# Designing a minibinder for a Comamonadaceae response regulator transcription factor

Target sequence: MKQRVFLAEDLSRMRGLLVDLFSSTGDFQVVGTACTEQEAERWLASHGDEWDLAIIDLVLDEGSGTNVVKRARQKNYGGVVAVLASCVTENLREHCYALGADTVFDEAETGRFLLWLGKVGADLPAPPGPGARVLPAVRA

Starting binder: NLKNLTKKQRKLYKKLEKVFAQFFKWMDENFKEELKKRGGNGKVKREIEKKYEEDKAAFYQAYQELKKRIIKKSQ

A model of the two together, with the target as the first chain:
Amino acid sequence: MKQRVFLAEDLSRMRGLLVDLFSSTGDFQVVGTACTEQEAERWLASHGDEWDLAIIDLVLDEGSGTNVVKRARQKNYGGVVAVLASCVTENLREHCYALGADTVFDEAETGRFLLWLGKVGADLPAPPGPGARVLPAVRA
Amino acid sequence: NLKNLTKKQRKLYKKLEKVFAQFFKWMDENFKEELKKRGGNGKVKREIEKKYEEDKAAFYQAYQELKKRIIKKSQ
């Protein structure tokens, strides 16, 4: 079962690589893309919860990626929302979580992001259950 | 490993390898830039280096796991 992916990110960064990665694995299907906040808003308004995973770069060609995070969560309670950003601080991470992100990756955490994507592709056939969004540390 | 793969599987395998090579280039460039910007402090430099080594380990694990899935999923 393929995860439906919405990508909101700058064309000059990772988009082509992510699309190529997704096509190589067979676990993901890109169902929408956006380079600006306005494009993302339009897509999310039209497609609501018709996605399983949103990958949102906070740096977009125009507008704010944090507004896209907020909107994605408003449209889809069960979808997984991952944020990509540069220079991630504790405050930025907490802000993204408050807006509805499930995880945040710094640009220096690209390997961890790719490993996480592999696990999502194997483990998310439906909206993530409480365990998929509850950190292991909460249970320890 | 390529000998036992279908033509479609070999194409996906090589595509994955190329994609991962490009991601590694990004990671290495980001690492060098971070060292240039913040590596003047010895403690910060060691933290940047340690984080990069950990990230490379995750990168290689991701690569190996995705290769295994191509074998299992593609016919």

All structures and binding effects here are computed predictions, not measurements.

## Variant 1

Is predicted binding stronger or weaker with the binder changes K15E+V19L? Much weaker, so the starting design remains the incumbent. In its first helix, K15 forms a salt bridge with target D20 and a hydrogen bond with target S23, while V19 rests against target D20 and L21. The variant cannot be placed reliably, but glutamate plausibly turns attraction to D20 into repulsion.

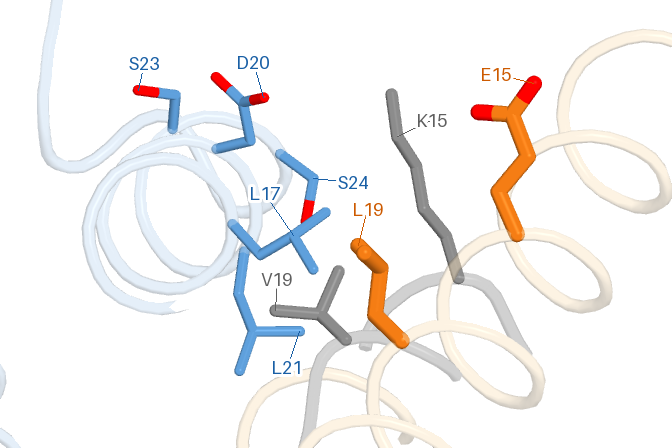
V19L and K15E near target D20, L21 and S23, with old side chains gray, new ones orange and target residues blue. Dashes in these pictures mark polar contacts in a single prediction; the text follows the consensus of the predictions, so the two can differ.

## Variant 2

Should L12Y+L16I+A58G be avoided? Yes, predicted binding drops sharply. The incumbent's L12 and L16 lie against target S24, and A58, in the second helix, meets target R112. Tyrosine adds bulk and glycine can loosen a helix, but without a trustworthy model of the complex, the cause is unclear.

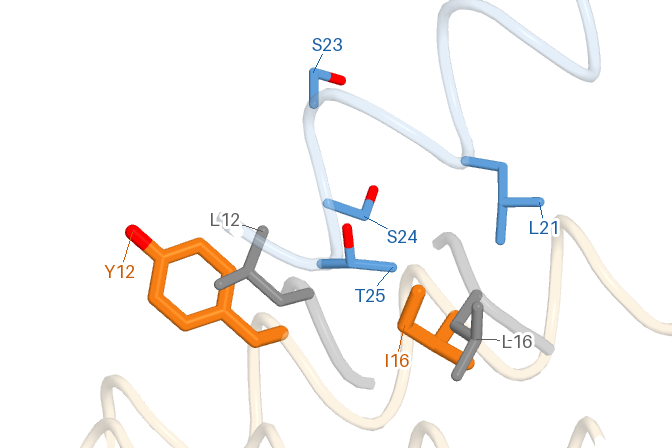
L12Y and L16I near target S23, S24 and T25.

## Variant 3

In what direction, if any, does K15E+F20H+M27E move predicted binding? Steeply downward, leaving no dependable arrangement. The incumbent's F20 touches target L21 and L114, and M27 covers target T110 and G111. Making these hydrophobic side chains polar probably hurts, though K15E, shared with variant 1, could also be responsible.

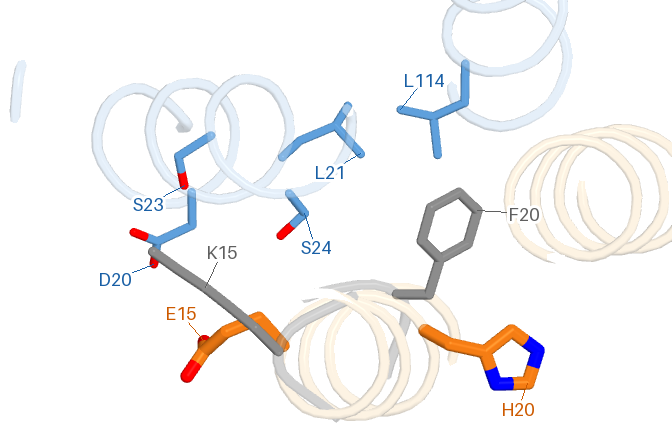
K15E and F20H near target D20, L21 and L114, with the variant overlaid on the earlier design's pose.

## Variant 4

Is W26Y+F59Y neutral for predicted binding? No, it is beneficial, and becomes the incumbent. W26 leans on target R13; tyrosine keeps that contact, reaches target M14, L17 and T110, and hydrogen-bonds to target E107. Y59 only grazes target G111 and L114, which F59 contacts more fully. The likelier contributor is Y26, whose ring and hydroxyl suit a partly hydrophobic, partly acidic site, though neither change is tested alone.

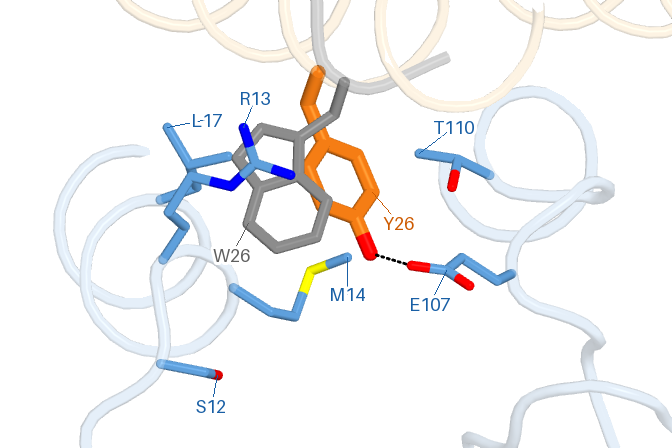
W26Y among target R13, M14, L17, E107 and T110.

## Variant 5

Is N30V+E34R expected to hold the target more firmly than the incumbent does? Yes, and it takes over. Binder N30 hardly reaches target E107, whereas valine settles against E107 and neighboring A108. Binder E34 has no lasting contact, but arginine forms salt bridges with target D106 and E107. Closer packing and a positive charge facing this acidic patch may both help.

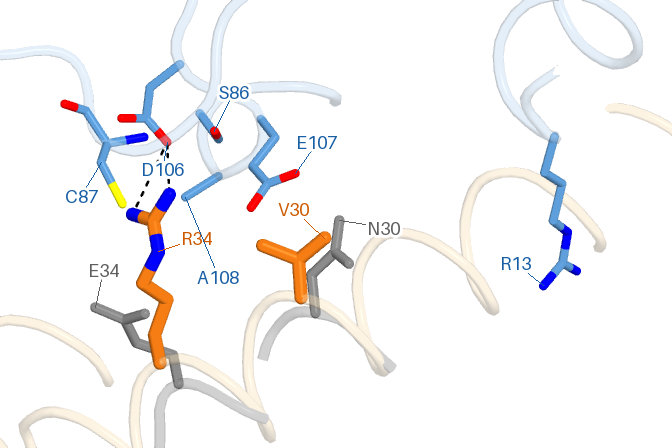
E34R and N30V beside target D106, E107 and A108.

## Variant 6

Does L12P+Y59W+Q61M enhance predicted binding? No, it is essentially unaltered, and the incumbent stays. Proline weakens the contact with target S24, tryptophan skims target G111 and L114 as tyrosine does, and methionine preserves Q61's contact with target L115. Binder K73 gains a hydrogen bond to the target's T25 backbone. These positions appear somewhat tolerant.

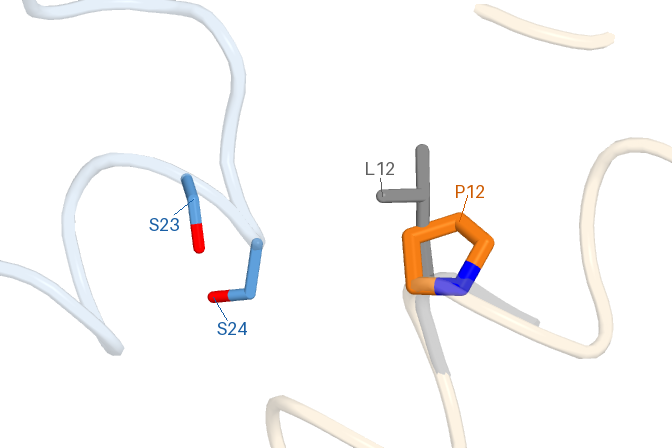
L12P near target S23 and S24.

## Variant 7

Which describes predicted binding with D55P+Q61L, stronger or weaker? Far weaker. The incumbent's D55 hydrogen-bonds to the backbone of target T110, G111 and R112, an arrangement typical of aspartate capping a helix's start. Proline cannot supply these bonds and loses steady contact, while L61 only brushes target L115. Binder Y26, M27 and V30 also lose contacts, and new ones from K51 and Y52 evidently do not compensate.

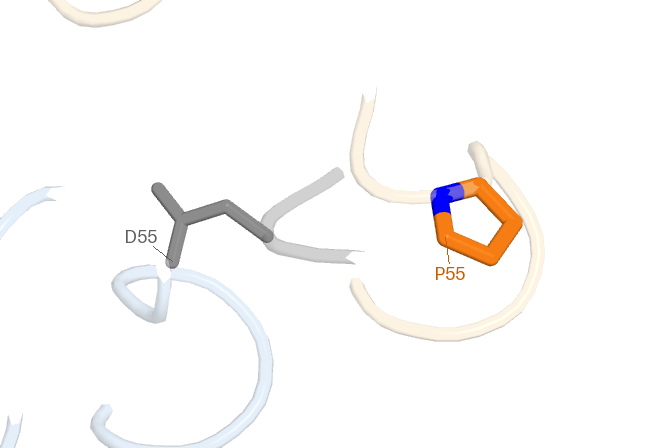
D55P, with the old binder overlaid on the new pose and no target residue close enough to draw.

## Variant 8

Should L12G+R69Q be avoided? Not necessarily; it is predicted to be neutral, so the incumbent stands. Binder positions 12 and 16 lose touch with target S24. Q69 gives up arginine's salt bridge to target D27 and contact with target A122, but still hydrogen-bonds to the target's G118 backbone. The lost contacts seem dispensable here.

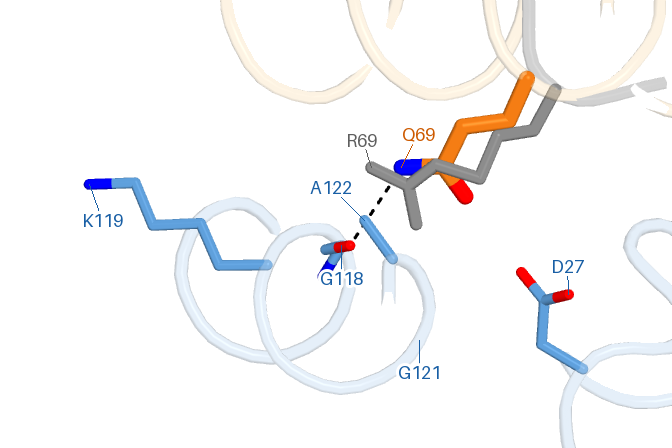
R69Q near target D27, G118 and A122.

## Variant 9

Which way, if any, does V30N+A58L+A62K shift predicted binding? Far downward, with no credible docking. V30N reverses an earlier change beside target E107 and A108. The incumbent's A58 faces target G111 and R112, and A62 nestles against target L114 and L115. A long, charged lysine probably fits poorly against those leucines, though its effect is not isolated.

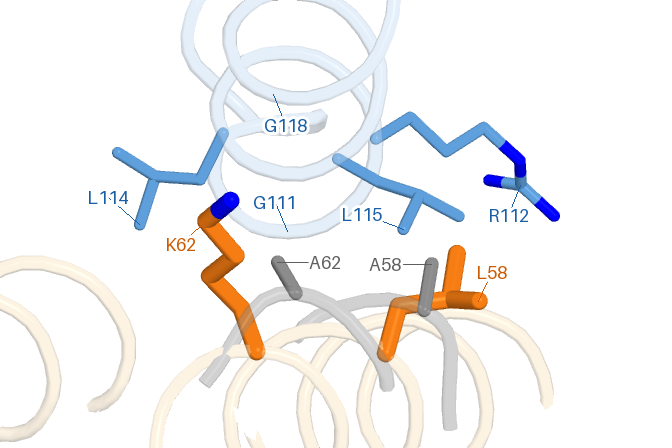
A58L and A62K facing target G111, R112, L114 and L115.

## Variant 10

Does D55E+Q61D leave predicted binding unchanged? No, it is detrimental. E55 keeps hydrogen bonds to the target's G111 and R112 backbone and adds a salt bridge with R112, but loses the bond to T110. Binder D61 makes only glancing contact with target L115. Glutamate may be too long for the backbone site, and aspartate too short and polar for the leucine.

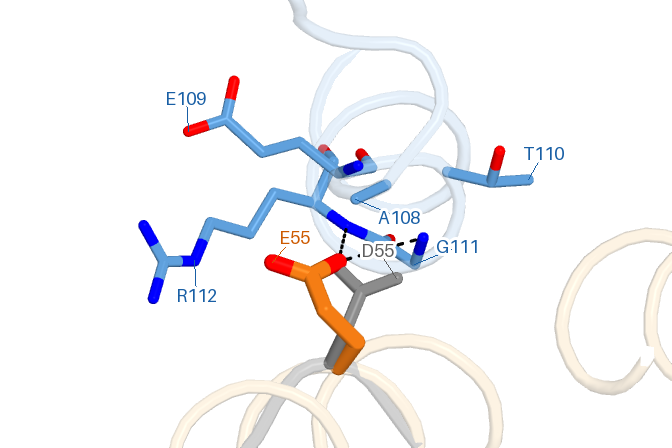
D55E beside target T110, G111 and R112.

## Variant 11

Does V19I+R34K grip the target more firmly than the incumbent in the prediction? No, about as firmly, and it is not kept. Isoleucine retains valine's contacts with target D20 and L21, although binder F20 and F23 slip off L21. Lysine keeps the salt bridge to target D106, loses the one to E107 and touches A108. Either positive side chain seems serviceable here.

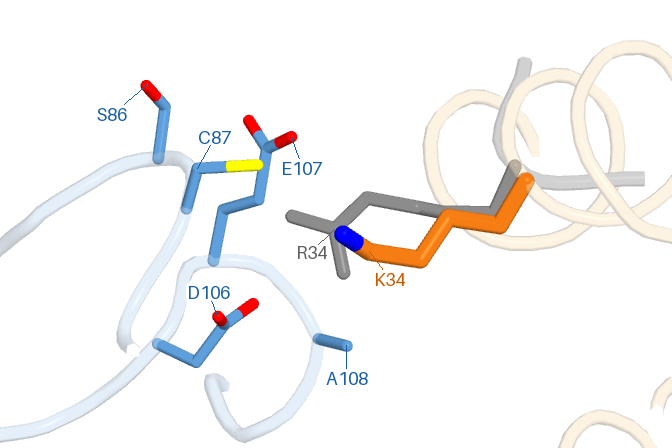
R34K near target D106, E107 and A108.

## Variant 12

Is predicted binding enhanced by Q22V+D55F+R69N? No, it is greatly diminished. V22 still meets target L17. N69 loses the salt bridge to target D27 but keeps the hydrogen bond to G118, much like the tolerated Q69. Suspicion therefore falls on F55, which touches target G111 but cannot make aspartate's backbone hydrogen bonds.

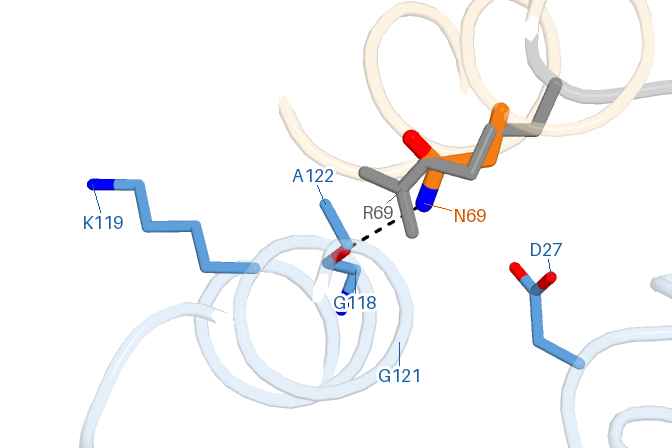
R69N near target D27, G118 and A122.

## Variant 13

Stronger or weaker: what is the prediction for K15N+Y59Q? Much weaker. The incumbent's K15 hydrogen-bonds to target S23 and rests on S24; asparagine keeps only a faint touch on S24. Q59 contacts target L114, while binder M27 loses target G111. Removing the ring at 59 may disturb packing, but these contacts do not readily explain so large a drop.

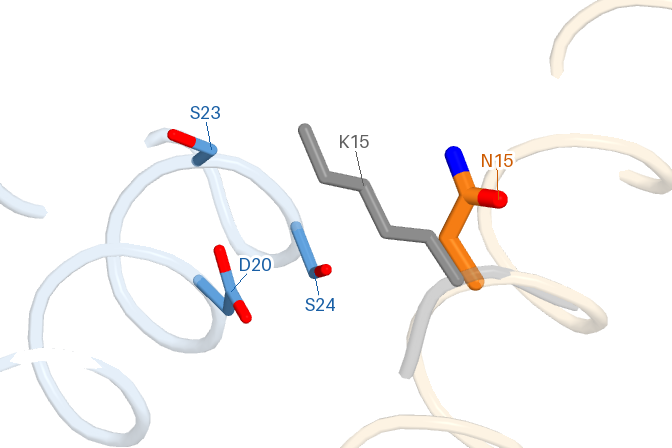
K15N near target D20, S23 and S24.

## Variant 14

Should K15A+A62G+K73Q be avoided? No, it boosts predicted binding and becomes the incumbent. A15 loses the hydrogen bond to target S23 but stays against S24. G62 has less contact with target L114 and L115, while binder Y59 and E65 gain contacts with target L114 and G118, respectively. Q73 retains lysine's contact with target D27 and adds a hydrogen bond to the G26 backbone. Smaller side chains may let the helices settle closer, though no single change can be credited.

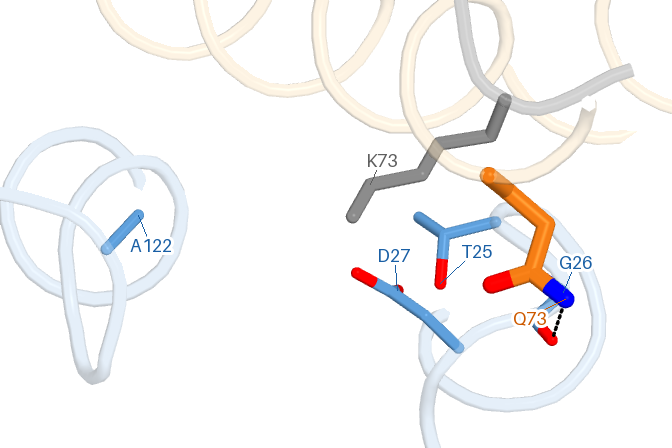
K73Q beside target T25, G26 and D27.

## Variant 15

Where does E33R+A58L send predicted binding? It stays about level, and the incumbent remains. Unlike E33, arginine forms a salt bridge with target E107. L58 keeps alanine's contacts with target G111 and R112 but loses L115, and binder E54's salt bridge to R112 disappears. Gains and losses may cancel. Leucine is tolerated in this setting, suggesting that V30N or A62K matters more in variant 9.

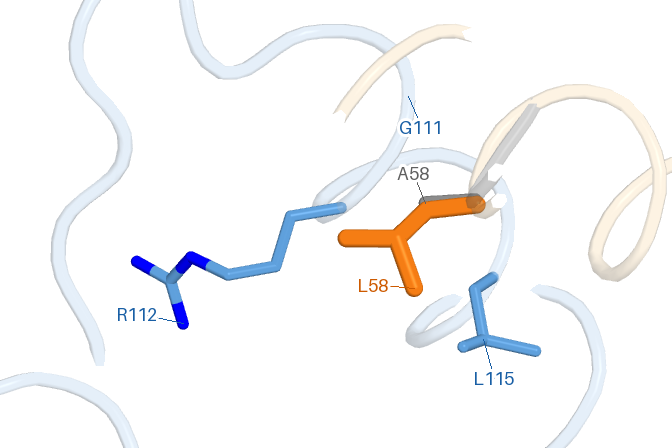
A58L near target G111, R112 and L115.

## Variant 16

Is Q9K+Q22R+K45Q neutral for predicted binding? Yes, so it is not adopted. Binder positions 9 and 45 have no lasting target contact before or after. R22 keeps glutamine's contact with target L17 and adds a salt bridge to D20, but binder V19, L66 and Q73 each lose some contact. An extra salt bridge need not bring a net gain.

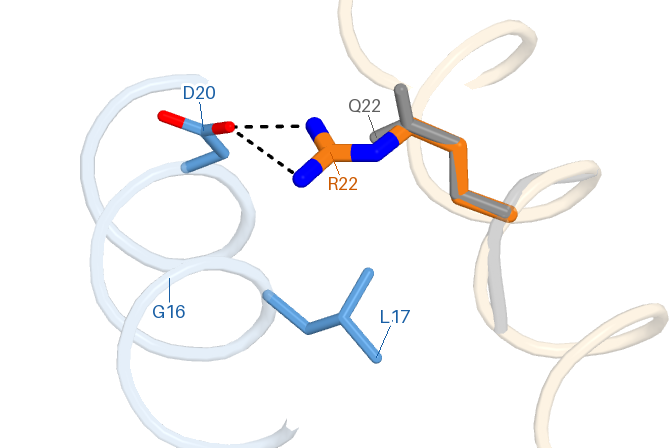
Q22R beside target L17 and D20.

## The resulting design

Variant 14 is the overall best, with a confidently modelled interface and far better predicted binding than the start. It carries K15A+W26Y+N30V+E34R+F59Y+A62G+K73Q.

Final binder: NLKNLTKKQRKLYKALEKVFAQFFKYMDEVFKERLKKRGGNGKVKREIEKKYEEDKAAYYQGYQELKKRIIKQSQ

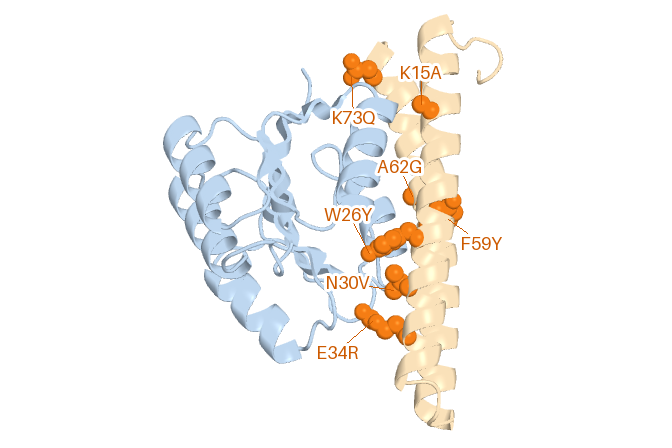
The final complex, with the target pale blue, the binder pale orange and side chains differing from the start as orange spheres.

## What the target wants

The predictions favor hydrophobic side chains at binder positions 19, 20, 23 and 27, covering target M14, L17, L21, T110, G111 and L114. They also favor aspartate at 55, bonded to the target's T110–R112 backbone: every variant replacing it fares worse, although each has other changes too.

Around the target's acidic D106 and E107, the favored combination is tyrosine at binder position 26, valine at 30 and a positive charge at 34. Near target L114, it is an aromatic residue at 59 and a very small one at 62. Alanine at 15 and glutamine at 73 accompany a further predicted gain, while positions 12 and 69 allow some latitude.

Since changes come in groups, the warnings are inferences. The predictions argue against glutamate or asparagine at 15, polar replacements at 20, 27 or 59, lysine at 62, and giving up D55.